User: The target is a DUF6922 domain-containing protein from Bacteroidota.

Target sequence: MDLPIRKELFWDINAAELDPVKHRRLIIERVFSLGTLDELRVILQFYGKEIIREEIMKVGYLDPKTFSFVVSYLKIPKTKMTCYIRKQLRPQHWT

Starting nanobody, numbered sequentially along the chain: EVQLVESGGGLVQAGGSLRLSCVASGITGGLLFMAWYRQPPGNERDWVATIGPEGTFYADSVKGRFTVSRDNAKNTLYLQMNSLEPEDTATYYCWDYTRRIWGQGTLVTVSS

Predicted structure:
Amino acid sequence: MDLPIRKELFWDINAAELDPVKHRRLIIERVFSLGTLDELRVILQFYGKEIIREEIMKVGYLDPKTFSFVVSYLKIPKTKMTCYIRKQLRPQHWT
Amino acid sequence: EVQLVESGGGLVQAGGSLRLSCVASGITGGLLFMAWYRQPPGNERDWVATIGPEGTFYADSVKGRFTVSRDNAKNTLYLQMNSLEPEDTATYYCWDYTRRIWGQGTLVTVSS
Repeated sequence: MDLPIRKELFWDINAAELDPVKHRRLIIERVFSLGTLDELRVILQFYGKEIIREEIMKVGYLDPKTFSFVVSYLKIPKTKMTCYIRKQLRPQHWT
Repeated sequence: EVQLVESGGGLVQAGGSLRLSCVASGITGGLLFMAWYRQPPGNERDWVATIGPEGTFYADSVKGRFTVSRDNAKNTLYLQMNSLEPEDTATYYCWDYTRRIWGQGTLVTVSS
């Protein structure tokens, strides 16, 4: 990969097939969820905030910490996040 | 059809400068995600620089000396190469990530 992002973040894809344009949503999701601050700076510089906002809004699941960071840092209304909408539409188990 | 054509290569003395151009023809949608690579004589093709919509990245060996830029009105990618060293001698290629095509290359020779 032609970006300084660890290949270990993409354990489910052949590293030779990983492409920063074709797989941009996956790369953005993984770096926000599991990446270092340096890797986050890389994708912010390469894609820009506009593309990152567009792609992260379409991600189907983000863990609660990553979700909170994304909404706050990128200034995205929760109601525009696909992962939030899906969670509101699913039955919740109550313990 | 879509083609990338590099130009601006040549012979230059160490410490000199060159500006490479990569002109795209037959394209729609502009040059959004592009890179420069180089292949030194007898070696593999090495990454030099990458440019996206919002930012640029450089190999450590060229940081501070090379600058990648783009003119979307002319569908042209540039590589400004300053403080050239003999180790920069290579054939330089542009790469389009979106269309997955290479240019034909332009030879840069840096003499000591």

Model: All structures and effects on binding here are computed predictions, untested by experiment.

User: Tell me whether F33M/Y97P is predicted to leave the nanobody binding better or worse than its parent, the starting design.

Model: Worse. In the parent, F33 in CDR1 rests against target V21, F46, Y47 and I51, while Y97 in CDR3 hydrogen-bonds to target D2 and touches P20 and V21. The mutant cannot be placed reliably. Losing aromatic packing is a plausible cause, but this pair does not separate the mutations' effects.

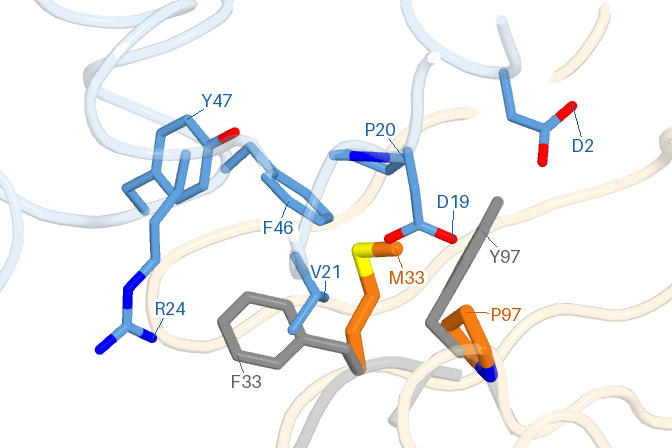
F33M/Y97P is overlaid on the parent's pose near target D2, V21 and F46, with old side chains gray, new ones orange and target residues blue. Each close-up shows one of several predicted models, with close polar atoms joined by dashes; the description keeps to bonds found in a majority of the models.

User: Is L32K predicted to be an improvement on the parent?

Model: Yes, an improvement, and it becomes the parent. Neither leucine nor lysine at this CDR1 position makes lasting contact with the target. Elsewhere, binder T50 gains a hydrogen bond to the backbone of target D2, and binder P53 loses contact with target I51. Any benefit seems indirect.

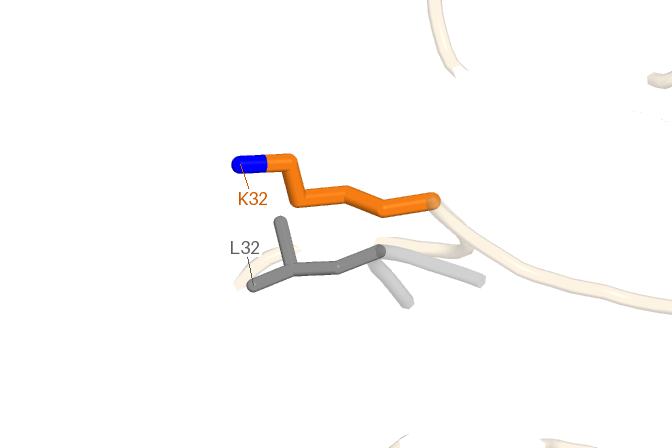
L32K is shown with no target residue close enough to draw.

User: Might F57R be expected to bind more poorly?

Model: Yes, far poorer binding is expected. The parent's F57, in CDR2, lies against target L3, P4, V42, Q45 and F46, whereas the mutant has no dependable pose. This largely nonpolar patch probably suits a phenyl ring much better than a flexible, charged side chain.

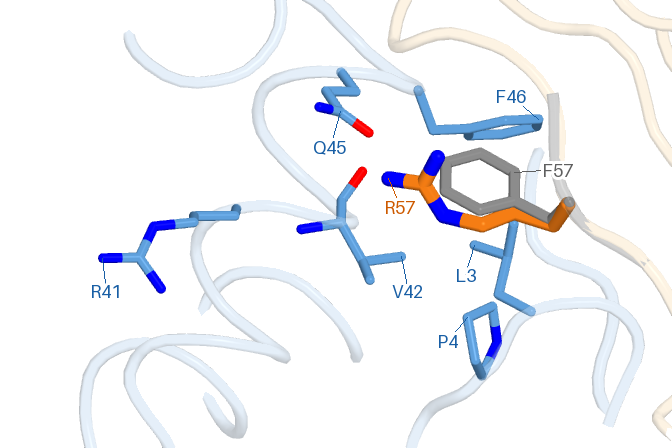
F57R is overlaid on the parent's pose near target L3, P4, V42 and F46.

User: Is predicted binding diminished in the P53L mutant?

Model: No, it is enhanced, and P53L joins L32K in the parent. Proline at this CDR2 position only grazes target F46. Leucine forms a backbone-to-backbone hydrogen bond with that residue and packs against target Y47 and I51. Replacing proline frees a backbone NH and relaxes the loop's geometry, which may permit the new bond.

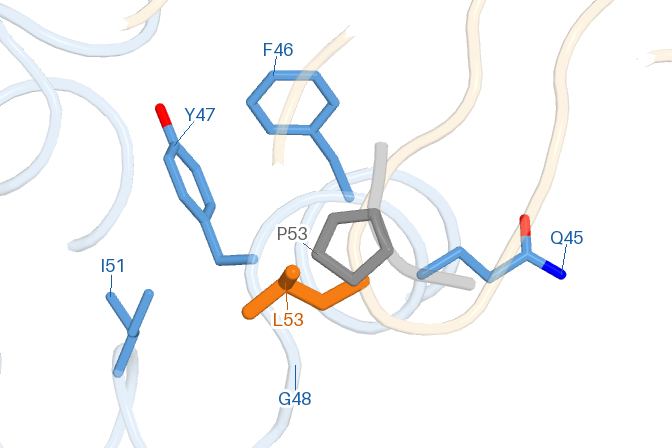
P53L is shown with target F46, Y47 and I51.

User: Is modeled binding enhanced by F33M/Y97T?

Model: No, it is greatly diminished. Binder M33 keeps the phenylalanine's partners and adds target I51, but T97 loses the tyrosine's bond to target D2 and only brushes V21 and R24. The pose shifts, with binder framework residues Y37 and W47 moving from target D2 toward D19. The native rings may help hold the nanobody in register, though neither mutation can be blamed alone.

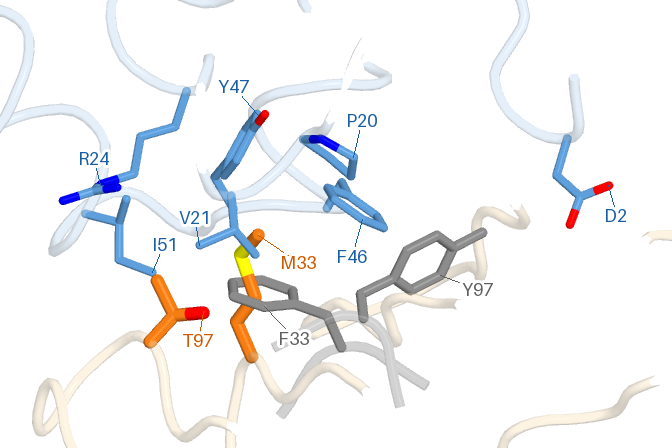
F33M/Y97T is shown with target D2, V21, R24 and F46.

User: Tell me whether T56A leaves predicted binding better or worse.

Model: Neither; it looks about equal, so the parent keeps T56. Neither side chain at this CDR2 position steadily engages the target, which may be why the hydroxyl is dispensable.

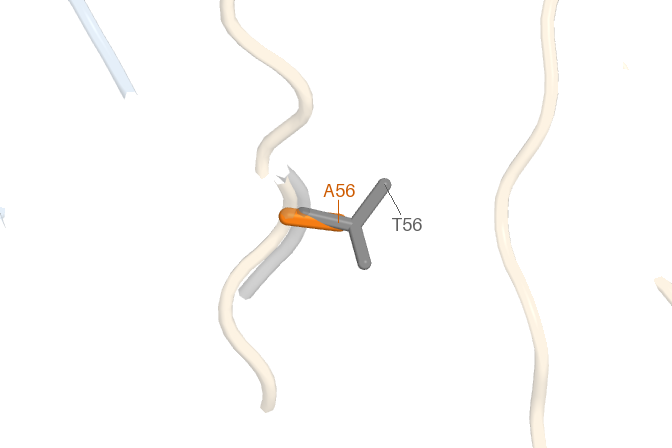
T56A is shown with no target residue within drawing range.

User: Is Y97P alone predicted to improve on the parent?

Model: No, it is a step backward. Tyrosine hydrogen-bonds to target D2 and leans on P20, whereas proline contacts only target V21. Binder T50 gains a bond to the backbone of target D2, but this apparently cannot make up for the tyrosine's reach and hydroxyl.

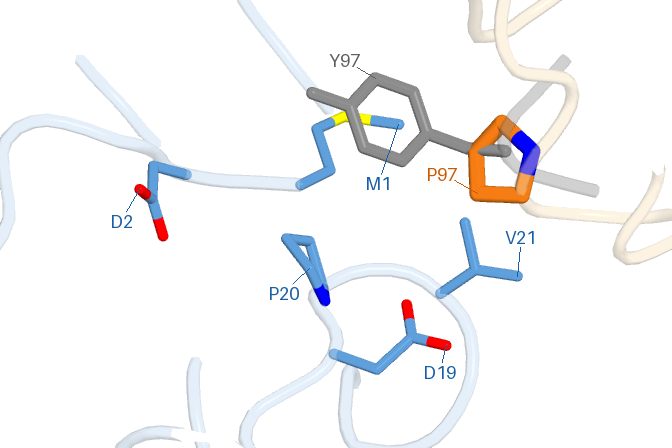
Y97P is shown with target D2, P20 and V21.

User: Might G55A be expected to bind more poorly?

Model: No, predicted binding is similar, and the parent stays. In CDR2, glycine's backbone hydrogen bond with target Q45 gives way to alanine packing against that residue. Binder E54 also loses contact with target G48, and binder F57 with target Q45. The new packing may offset these losses, or they may matter little.

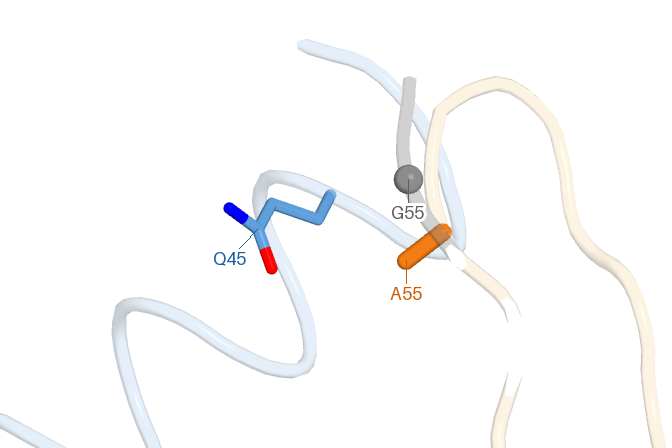
G55A is shown beside target Q45.

User: Is computed binding diminished in the L53T mutant?

Model: No, it is about the same, and the parent retains L53. Threonine loses target I51 but keeps the Y47 packing and the backbone bond with F46, adding hydrogen bonds to the target backbone at F46, Y47 and G48. Polar contacts may replace nonpolar ones, or the backbone bond that proline lacked may be what matters most.

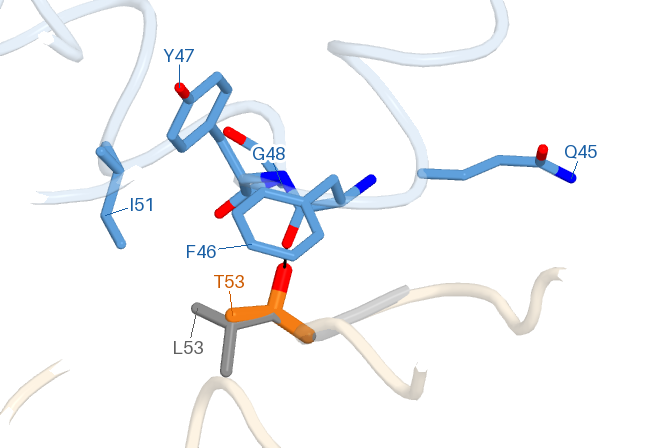
L53T is shown with target F46, Y47, G48 and I51.

User: Is predicted binding enhanced by G52S?

Model: No, it is sharply diminished. G52 in CDR2 only skims target Q45 and F46, and the mutant yields no trustworthy pose, so contacts do not explain the drop. There may be no room for a side chain, or the loop may need a backbone shape that favors glycine.

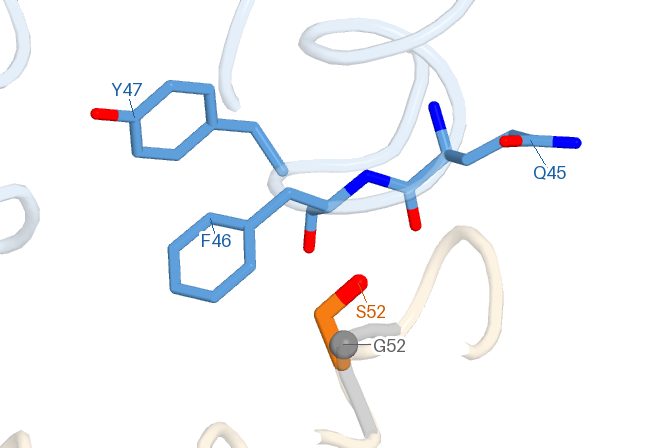
G52S is overlaid on the parent's pose near target Q45, F46 and Y47.

User: Tell me whether F33S is expected to bind better or worse than the parent.

Model: Worse. Phenylalanine spans target V21, F46 and Y47, while serine reaches only F46, and binder W47 loses contact with target D2. Binder L53 gains a backbone bond with target Q45 and binder Y97 meets target F46, but serine is probably too small and polar to cover this patch.

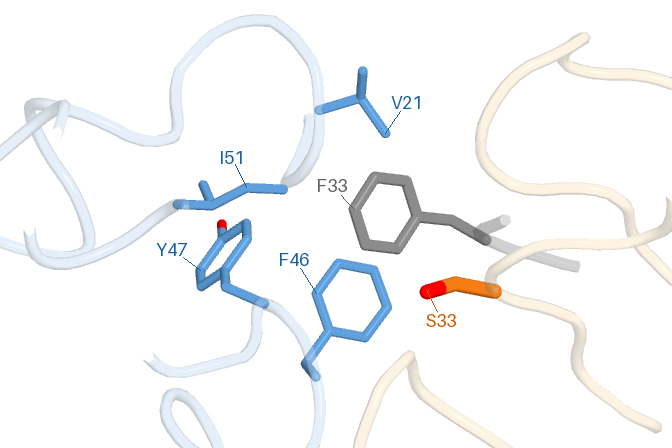
F33S is shown with target V21, F46 and Y47.

User: Is F33T predicted to be an improvement?

Model: No, it is a large step backward. The parent's ring contacts target V21, F46 and Y47, but the mutant's placement is uncertain. A short, branched side chain presumably cannot bridge those residues, though the contacts do not show why it fares worse than serine.

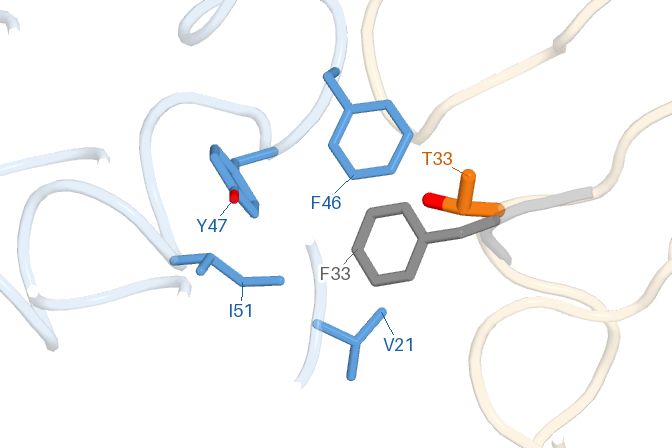
F33T is overlaid on the parent's pose near target V21, F46 and Y47.

User: Might E54R/T98D be expected to bind more poorly?

Model: No, it is predicted to bind better, and both mutations enter the parent. In CDR2, R54 keeps the backbone bond with target Q45 but loses glutamate's packing against Q45 and G48 and its bond to the K49 backbone. In CDR3, D98 only grazes target V21, as threonine did. Binder T50 gains a bond to the backbone of target D2, and binder Y97 gains contact with target D19. These indirect gains may explain the result, but neither mutation can be credited alone.

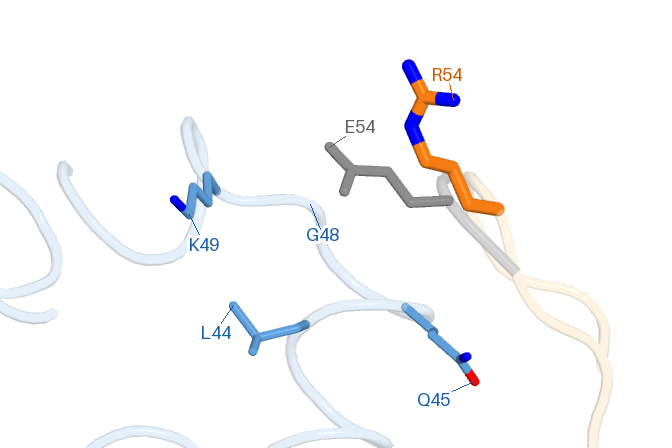
E54R is shown with target Q45, G48 and K49.

User: Is modeled binding diminished in the F33P mutant?

Model: Yes, severely. In this parent F33 sits against target V21, F46 and I51, and no reliable pose emerges with proline. It removes the aromatic surface and may also distort the binder's backbone.

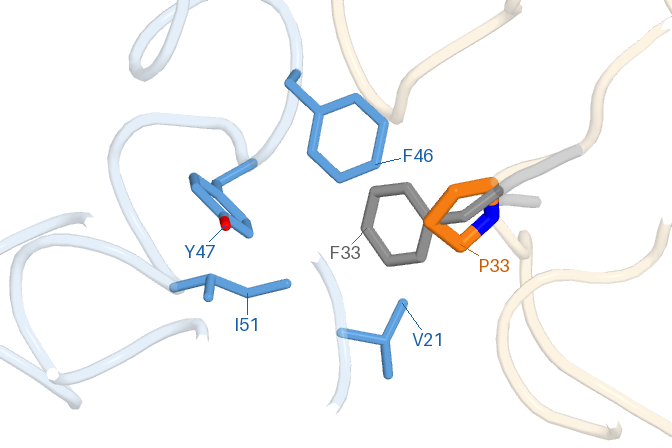
F33P is shown with target V21, F46 and I51.

User: Is predicted binding enhanced by F57V/Y97V?

Model: No, it is greatly diminished, and the nanobody sits differently. Binder V57 retains target L3 and F46 but trades P4 and V42 for M1 and D2. Binder V97 keeps only target V21, losing the bond to D2 and the packing around it. Valine is hydrophobic but probably too short to replace these rings, although each mutation's share is unknown.

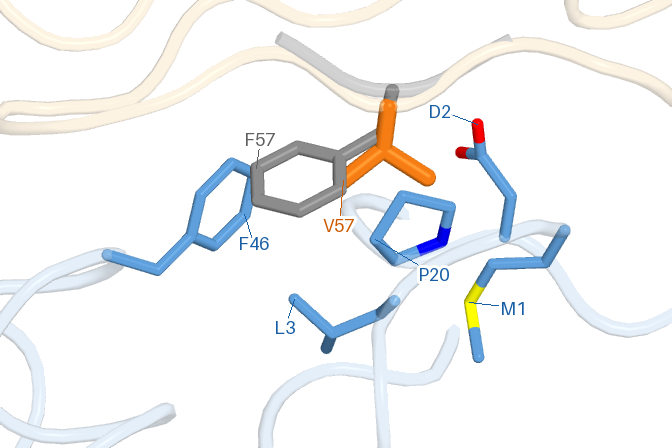
F57V is shown near target M1, D2, L3 and F46, with the parent overlaid on the mutant's pose.

User: Tell me whether F57P/D98S leaves predicted binding better or worse.

Model: Far worse. In the parent, F57 covers target L3, P4, V42 and F46, while binder D98 hardly meets target V21. The mutant cannot be positioned with confidence. Loss of the ring seems the likelier cause, but D98S could contribute.

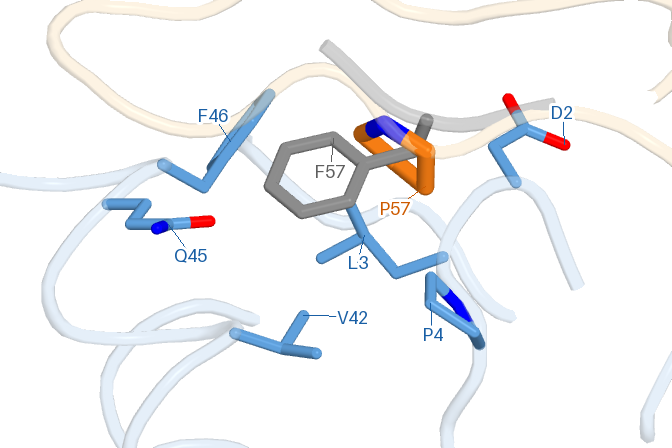
F57P is overlaid on the parent's pose near target L3, P4, V42 and F46.

User: Is F33Y predicted to improve on the parent?

Model: No, it is a large step backward. Tyrosine keeps target F46, packs against Y47 and bonds to its backbone, but loses V21 and I51. Despite new contacts elsewhere with target Q45 and F46, binder T50 loses its bond to target D2 and binder Y97 leaves target D19. Accommodating the hydroxyl may pull the ring from its nonpolar seat.

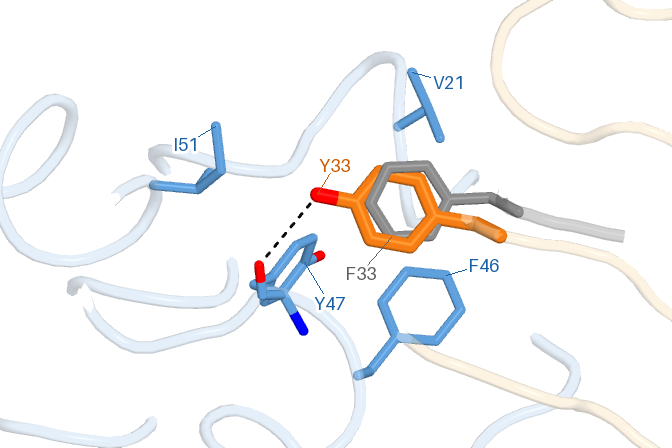
F33Y is shown with target V21, F46, Y47 and I51.

User: Might T50Y be expected to bind more poorly?

Model: Yes, far poorer binding is expected. Tyrosine at this CDR2 position keeps threonine's bond to the backbone of target D2 and its F46 contact, adding packing against D2, L3 and P20. However, binder Y37 and Y97 lose their hydrogen bonds to target D2. The bulky ring probably disrupts a polar network worth more than the added packing.

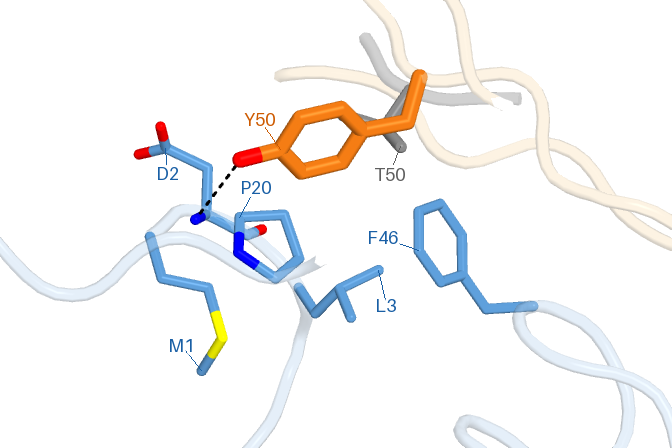
T50Y is shown with target D2, L3, P20 and F46.

User: Is computed binding diminished by F33M alone?

Model: Yes, diminished. Methionine retains target F46 but loses V21 and I51. Binder T50 and Y97 lose their bonds to target D2, and new contacts with target Q45 and F46 apparently do not compensate. A flexible chain seems a poor substitute for the flat ring, even when hydrophobic.

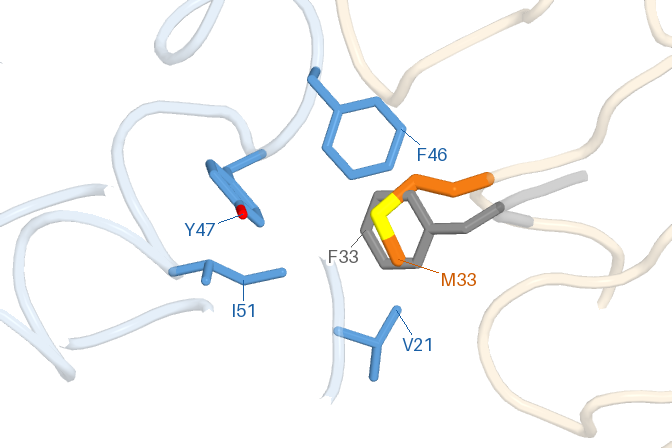
F33M is shown with target V21, F46 and I51.

User: Which design comes out best overall?

Model: The L32K/P53L/E54R/T98D mutant, which is predicted to bind far better than the starting design, with moderate confidence in its modeled interface.

Its sequence: EVQLVESGGGLVQAGGSLRLSCVASGITGGLKFMAWYRQPPGNERDWVATIGLRGTFYADSVKGRFTVSRDNAKNTLYLQMNSLEPEDTATYYCWDYDRRIWGQGTLVTVSS

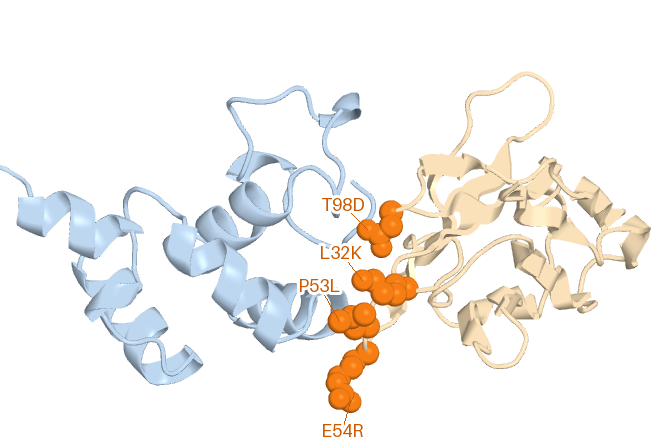
The whole final complex shows the target in pale blue and the binder in pale orange, with side chains that differ from the start as orange spheres.

User: What does this target want from a binder?

Model: The predictions favor phenylalanine at binder positions 33 and 57. Both meet target F46, with the first also covering V21 and I51 and the second L3, P4 and V42. They also favor hydrogen bonds to target D2 from binder Y37, Y97 and a compact T50. Binder W47 rests against target D2 and binder R100 forms a salt bridge with target D19, though Y37, W47 and R100 are not tested by mutation.

In CDR2, the models favor backbone pairing with target Q45 and F46, with glycine at binder position 52 and leucine or threonine rather than proline at 53. Alanine is tolerated at 55 or 56. Binder K32 and the R54/D98 pair appear to help indirectly.

The predictions argue against replacing binder F33, even with tyrosine or methionine, putting arginine at 57, giving up the Y97 side chain, or adding bulk at 50 or 52. Extra contacts are not expected to help when they come at the cost of the aromatic packing or the bonds from binder Y37 and Y97 to target D2.